The target is a class IV adenylate cyclase from Spirochaetota.

Target sequence: MLEIELKAKVSDHVAVEARLSALMTFLGDIDKSDEYWSLPIANAFYPPLGFRLRLRSEPGKETVTFKEKTYYDSIEVNKEVEFGILDAEAFRKFLDKMSAKLLYRKRKRGTSWKGAGNILAELVVVDGLGEYLEVETLREEGDEVDVGKIKKDLVEVIERCGLSARDIEPRPYSQLLGMPRY

Starting minibinder sequence: MSARDRIRILLDLLEFLELMADYRPDIDPDDVAEVMELQRRAAGFSPEEEARAEAIVADFVERVRRRRR

In silico complex, binder last:
Amino acid sequence: MLEIELKAKVSDHVAVEARLSALMTFLGDIDKSDEYWSLPIANAFYPPLGFRLRLRSEPGKETVTFKEKTYYDSIEVNKEVEFGILDAEAFRKFLDKMSAKLLYRKRKRGTSWKGAGNILAELVVVDGLGEYLEVETLREEGDEVDVGKIKKDLVEVIERCGLSARDIEPRPYSQLLGMPRY
Amino acid sequence: MSARDRIRILLDLLEFLELMADYRPDIDPDDVAEVMELQRRAAGFSPEEEARAEAIVADFVERVRRRRR
């Protein structure tokens, strides 16, 4: 599964939500509390080849996601592996005993939306940062993928929501939250 | 949740822990056993399924312990 996404800063929630509701199907409310962990191989803080794990807590559900990164034409492409956990505190204690390091936390709350062409949008307030419109699409690896066209399609969705390309935030949330880039 | 889904949840965590054991051979087998056991219990296996689930966990933990030796 290939994930391609953009996010844009939102200053007028009411205007953006109104345009989303005209363009897309409401999927539901979001309350996602994320922890990002690194499991270093050499006990170094943030080694390049350490596992990076996301532990996501949602109402009634906790999941672990890890990504296998690859690069194609200087574009980051992620394969995601995801599984459920039923005792997250036990899993955190295991991570601590492995000398894993909690890199940062992120909590986002808002709404989720689905549009044409397998486009997903989230209109969310991110704790400590403000409000963003996230837009993404997922593709099978066997599909012929035109990343440039997909990016243009995602920018078009952002613009139809009343935002502009100038509102696009290229920095990852980790950087905005003050995490070292490594 | 079906029995197939419960077994899959258990095998998914097992697969992750096998990967970790390859990168971290210093893992304490008792810590591995604890997290696997808690996942097995949380899955809520029926009495008929429980022997299979217990065997999966026990076999995995024994493999991890043999690596340490």

All structures and changes in binding described here are computed predictions, not measurements.

Carrying Asp12Gly, Phe16Lys and Leu17Asp, the binder is predicted to bind far more weakly than the baseline (the best design so far, here the starting one). All three sites lie on its first helix. In the baseline, Asp12 rests on the target's Phe83, Leu17 on its Phe94, and Phe16 among its Leu53, Phe66, Phe83 and Phe91. The variant has no reliable bound pose, plausibly because it brings charges to an oily surface and flexible glycine into a helix.

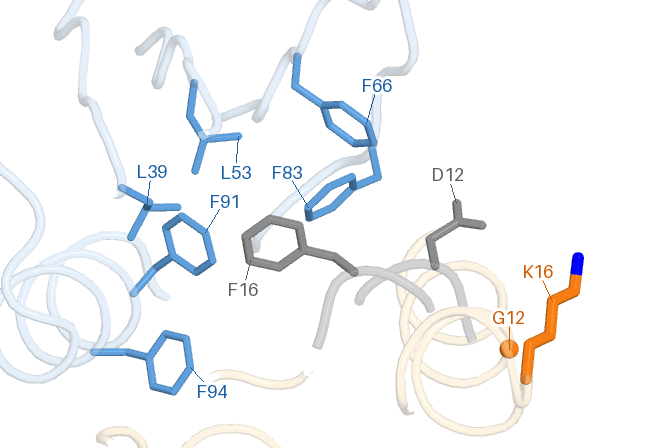
Phe16Lys and Asp12Gly laid onto the baseline pose near target Phe66, Phe83 and Phe91, with old side chains gray, new ones orange and target residues blue. In every panel, a dashed line is a polar contact in that particular model; the text follows the consensus of the predictions, so the two can differ.

For the Ile27Leu, Asp31Asn and Ala43Asp variant, predicted affinity declines sharply. The binder's loop residue Ile27 normally touches target Met98. On its second helix, Asp31 forms a salt bridge with target Lys97, and Ala43 grazes target Leu86. No dependable complex emerges. Neutral asparagine cannot keep the salt bridge, though any of the changes could be responsible.

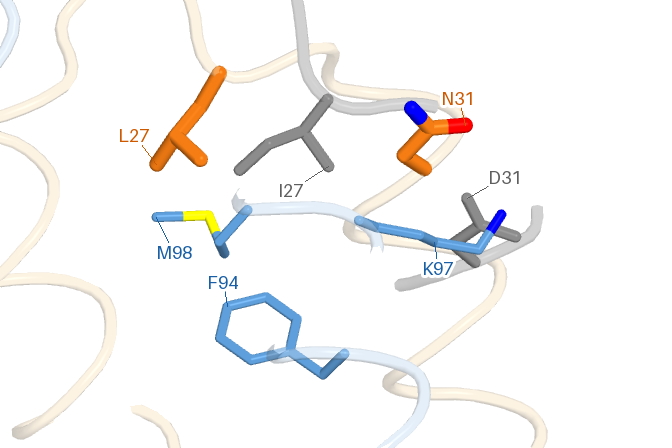
Asp31Asn and Ile27Leu with target Phe94, Lys97 and Met98.

The Phe16Trp, Leu38Tyr and Gln39Met variant is a much weaker predicted binder than the baseline, and its placement is uncertain. Tryptophan may be too large for the hydrophobic cluster around binder position 16. On the second helix, tyrosine adds bulk where Leu38 meets target Ala90, and methionine lacks the amide with which Gln39 hydrogen-bonds to the backbone of target Gly84 and Leu86.

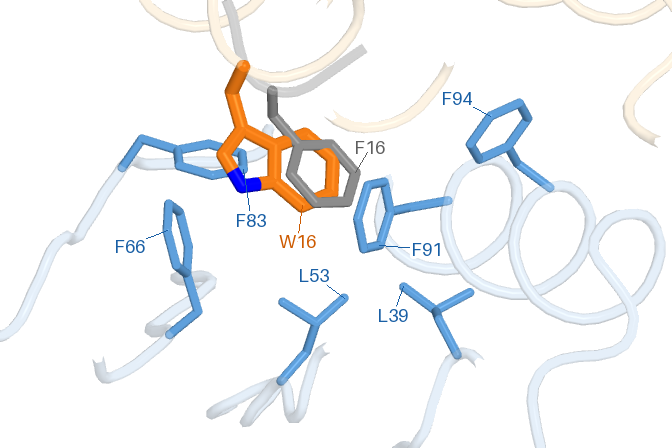
Phe16Trp laid onto the baseline pose among target Leu53, Phe66, Phe83 and Phe91.

The thing to know about Asp12Phe, Tyr23Met and Val32Glu is that together they greatly weaken the modelled interaction. The binder gives up the ring of Tyr23, which lies against target Phe51, and gains a charge where Val32 brushes target Phe94. A phenylalanine beside target Phe83 might seem a natural match, but without a credible pose its contribution cannot be judged.

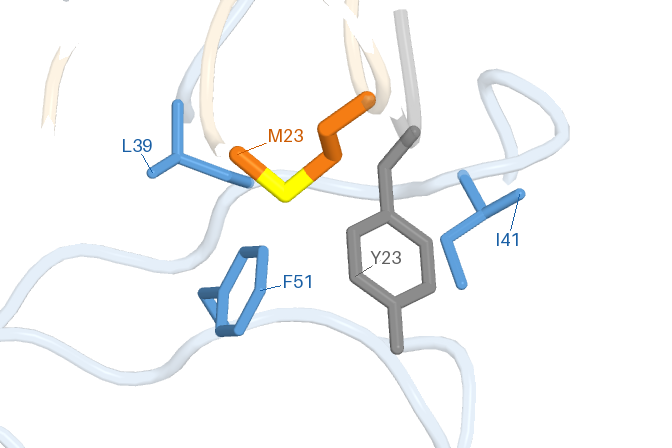
Tyr23Met laid onto the baseline pose beside target Leu39, Ile41 and Phe51.

With Asp12Glu, Met20Glu and Asp31Leu, the binder is severely impaired in predicted binding and finds no settled position. Its first-helix Met20 ordinarily nestles against target Leu39, Phe51 and Met98, where a glutamate would probably be costly to bury. Leucine at binder position 31 also removes the charge paired with target Lys97, while the change at 12 merely lengthens an acid.

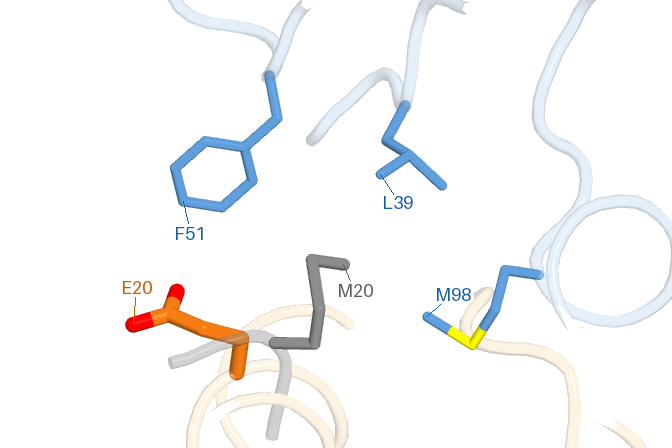
Met20Glu laid onto the baseline pose with target Leu39, Phe51 and Met98.

For Phe16Leu, Leu19Phe and Leu38Ile, computed affinity drops steeply. This design does yield a pose. The binder's Leu16 keeps target Phe66, Phe83 and Phe91 but trades Leu53 for Val64. Its Phe19 holds the old leucine's contact with target Phe51 and adds Phe66, and its Ile38 stays on target Ala90. Elsewhere, binder Met20 loses target Phe51 and binder Val35 loses target Phe91. The side chains remain hydrophobic, so poorer shape matching is a possible explanation.

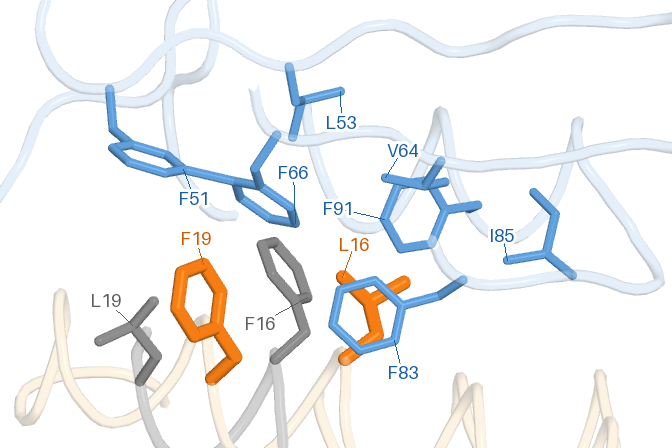
Phe16Leu and Leu19Phe among target Phe51, Leu53, Val64, Phe66 and Phe83.

The Ile27Leu, Glu34Tyr and Gln39Met variant is expected to bind much less well than the baseline. It reshapes the loop side chain on target Met98, replaces a second-helix acid that skims target Lys97, and again removes the amide that bonds to the target's backbone. Losing those hydrogen bonds may matter, but no trustworthy pose is available to check.

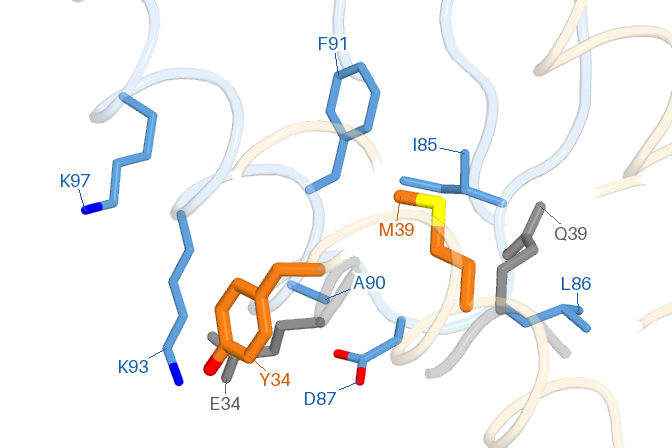
Gln39Met and Glu34Tyr with target Leu86, Asp87 and Lys97.

Together, Leu17Ile, Val32Asn and Val35Thr markedly weaken the predicted interaction, leaving the docking unresolved. All three original side chains touch target Phe94, Val32 only lightly, and Val35 also meets target Phe91. Threonine is close to valine in shape, but it and asparagine bring polar groups to this aromatic patch, which likely suits them poorly.

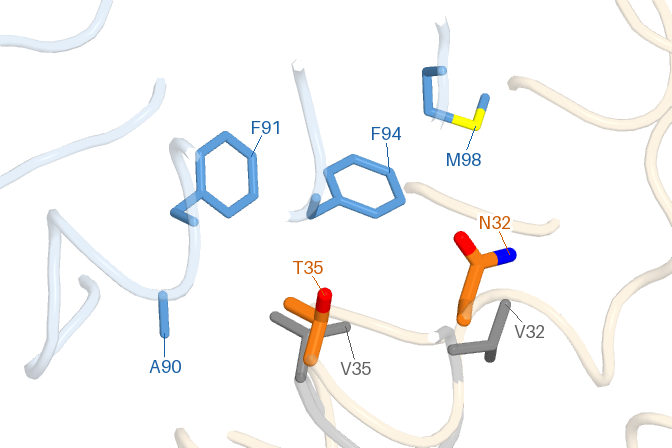
Val35Thr and Val32Asn beside target Phe91 and Phe94.

Carrying Phe16Leu, Tyr23Ser and Ala42Gly, the binder falls far below the baseline in modelled binding, with no convincing pose. Each change shrinks a side chain: in the central hydrophobic cluster, against target Phe51, and where the second helix meets target Leu86. Lost packing is a reasonable guess, and glycine may also loosen the helix.

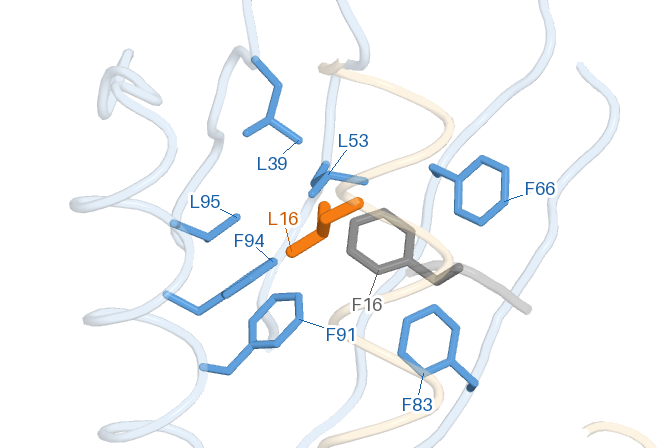
Phe16Leu laid onto the baseline pose near target Leu53, Phe66, Phe83 and Phe91.

For the Asp12Met, Leu19Phe and Gln39Met variant, predicted affinity falls a long way. Larger hydrophobic groups now occupy the sites facing target Phe83 and Phe51, while binder position 39 loses its amide. As in the earlier designs with Gln39Met, the complex is poorly defined, which suggests that extra oily surface is no substitute for the backbone hydrogen bonds.

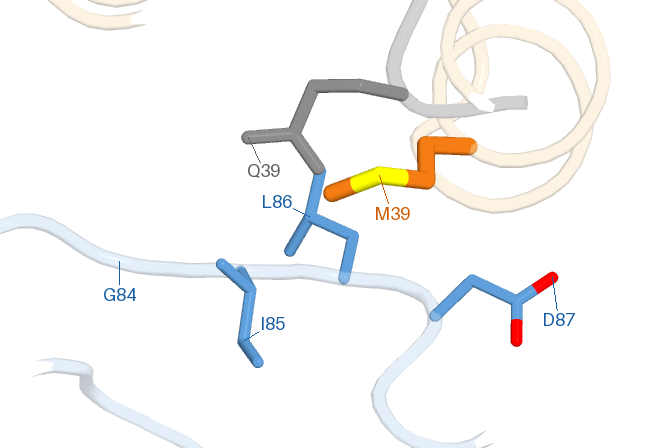
Gln39Met laid onto the baseline pose along target Gly84, Ile85, Leu86 and Asp87.

The Phe16Leu and Val35Ala variant is a far weaker binder in the prediction and cannot be placed with confidence. The original residues both touch target Phe91, one from each helix, and Val35 also covers target Phe94. Trimming both probably leaves these rings underpacked.

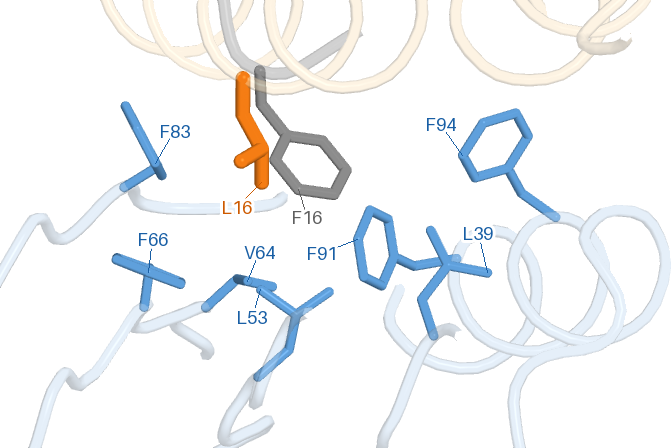
Phe16Leu with target Leu53, Val64, Phe66, Phe83 and Phe91.

The main point about Ile27Tyr and Asp31Tyr is that they weaken the computed interaction substantially. The tyrosines keep their predecessors' partners, target Met98 and Lys97 respectively, but the salt bridge disappears. Binder Gln39 also shifts a backbone hydrogen bond from target Gly84 to Asp87. The lost charge pair or the added bulk could account for the drop.

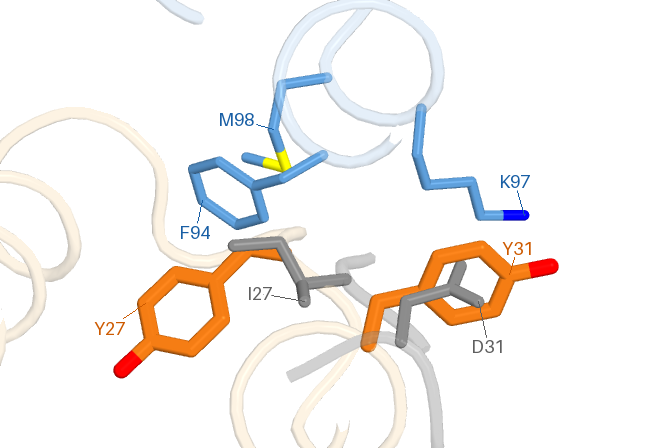
Asp31Tyr and Ile27Tyr beside target Phe94, Lys97 and Met98.

With Val35Tyr and Ala42Trp, the binder is heavily impaired in expected binding, and no firm pose results. The small original side chains sit against target Phe91 and Phe94, and target Leu86, respectively. Large rings there may hold the second helix away from the target.

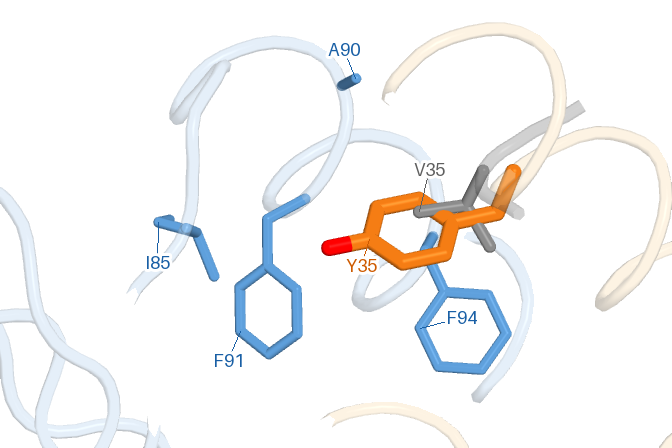
Val35Tyr with target Ala90, Phe91 and Phe94.

For Leu10Gln and Tyr23Leu, modelled affinity declines, though less drastically than in the preceding designs. Binder position 10 has no consistent target contact before or after. Leu23 keeps the tyrosine's partner, target Phe51, and also reaches Ile41 and Glu68, while binder Val35 loses target Phe91. These contacts do not clearly explain the decline; glutamine might instead disturb the binder's own packing.

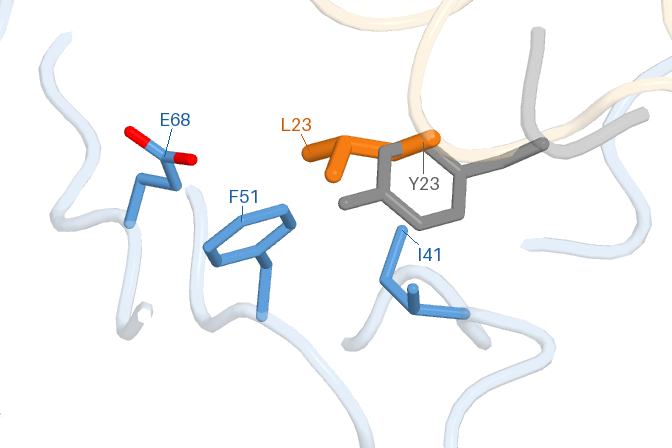
Tyr23Leu with target Ile41, Phe51 and Glu68.

The Asp12Asn and Leu17Ser variant is predicted to be much weaker than the baseline, with an unreliable pose. The first change neutralizes the acid beside target Phe83, and the second puts a small polar group where leucine covered target Phe94. Uncovering that ring is a plausible cost, although the two effects cannot be separated.

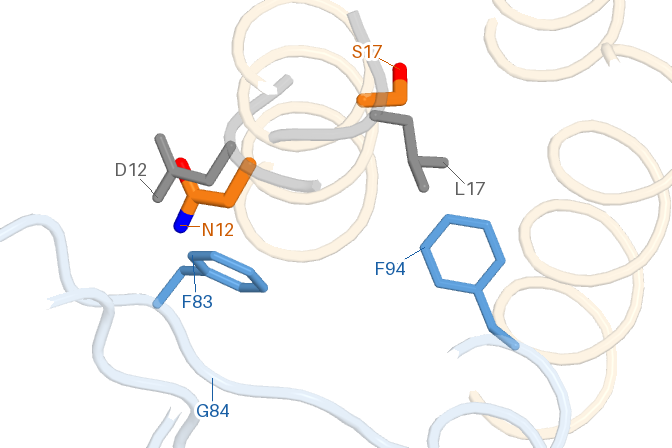
Asp12Asn and Leu17Ser near target Phe83, Gly84 and Phe94.

What matters about Leu19Met and Leu38Gln is that together they strengthen the predicted interaction. The binder's Met19 lies against target Phe66, whereas leucine touched Phe51, and its Gln38 stays on target Ala90. Binder Ile9 extends its packing to target Gly84 and Ile85, and binder Arg24 gains target Ile41, although binder Gln39 lets go of the Gly84 backbone. Flexible methionine may fit the aromatic surface more easily, and position 38 evidently accepts a polar group. Both changes are carried into the new baseline.

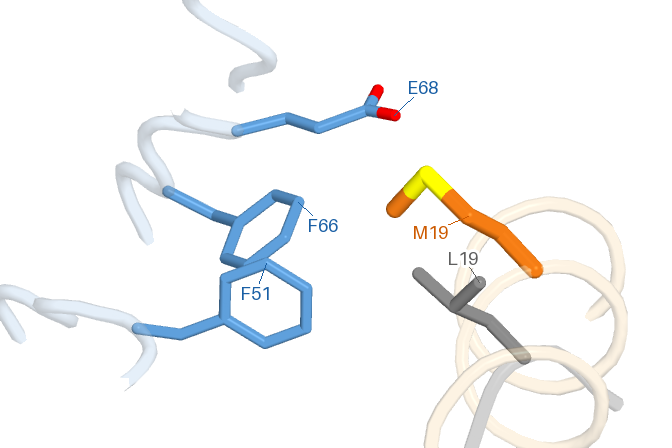
Leu19Met with target Phe51, Phe66 and Glu68.

Carrying Ile9Met and Glu49Asp, the binder is essentially unchanged from this baseline in computed binding. Its first-helix Met9 covers target Gly84, Ile85 and Leu86 just as isoleucine did, suggesting that either hydrophobic shape serves. Position 49, on its third helix, makes no lasting target contact with either acid. Neither change is kept.

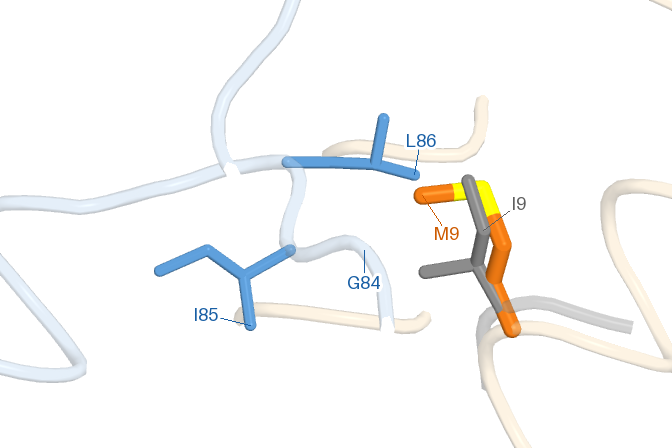
Ile9Met against target Gly84, Ile85 and Leu86.

For the Tyr23Leu, Gln38Ser and Gln39Asn variant, predicted affinity improves. In the baseline, binder Tyr23 touches target Phe51 and hydrogen-bonds to target Glu68; leucine instead packs against the target's loop residues Ile41 and Tyr46. Binder Ser38 exchanges the contact with target Ala90 for a hydrogen bond to Asp87, and binder Asn39 preserves glutamine's bonds to the backbone of target Leu86 and Asp87. Binder Met20 gains target Phe94 but loses Leu39. The shorter polar side chains may fit the Asp87 loop more closely. Tyr23Leu earlier accompanied a decline alongside Leu10Gln, so its own effect remains unclear. All three changes are kept.

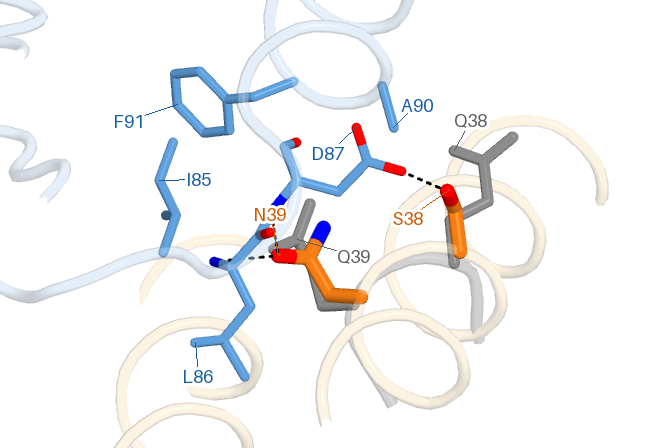
Gln39Asn and Gln38Ser beside target Leu86, Asp87 and Ala90.

This design is the best overall. With Leu19Met, Tyr23Leu, Leu38Ser and Gln39Asn relative to the start, it has a confidently modelled interface and is predicted to bind far better.

Final sequence: MSARDRIRILLDLLEFLEMMADLRPDIDPDDVAEVMESNRRAAGFSPEEEARAEAIVADFVERVRRRRR

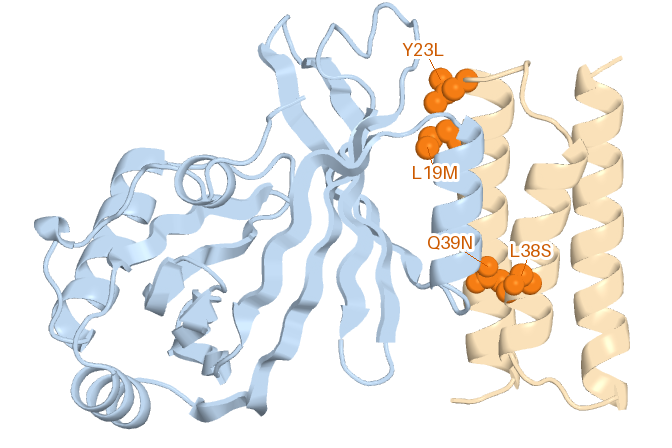
The final complex, with the target pale blue, the binder pale orange and side chains that differ from the start shown as orange spheres.

For this target, the predictions favor a closely fitted hydrophobic face with polar contacts at its edges. Because the changes came in groups, the preference at each position is an inference. The binder's Phe16 is central, meeting target Phe51, Leu53, Phe66, Phe83 and Phe91, and every design that replaces it fares much worse. Around it, the favored binder has Leu13, Leu17 and Val35 covering target Phe91 and Phe94, and flexible methionines at 19 and 20 reaching target Phe51, Phe66, Phe94 and Met98. Binder position 9 takes isoleucine or methionine, position 23 can use leucine against target Ile41 and Tyr46, and Ile27 and the small Ala42 are best retained.

At the edges, the predictions favor an amide at binder position 39 for the backbone of target Leu86 and Asp87, and a small hydrogen-bonding residue at 38 for Asp87. They also favor keeping the binder's Asp12 beside target Phe83 and its Asp31 beside target Lys97, although the final model shows only packing at the latter. The binder's Arg24, never varied, bonds to the backbone of target Pro40 and Met98. The changes to avoid are charged or polar groups in the hydrophobic center, shrinking binder positions 16 or 35, bulky rings at 35 or 42, and losing the amide at 39.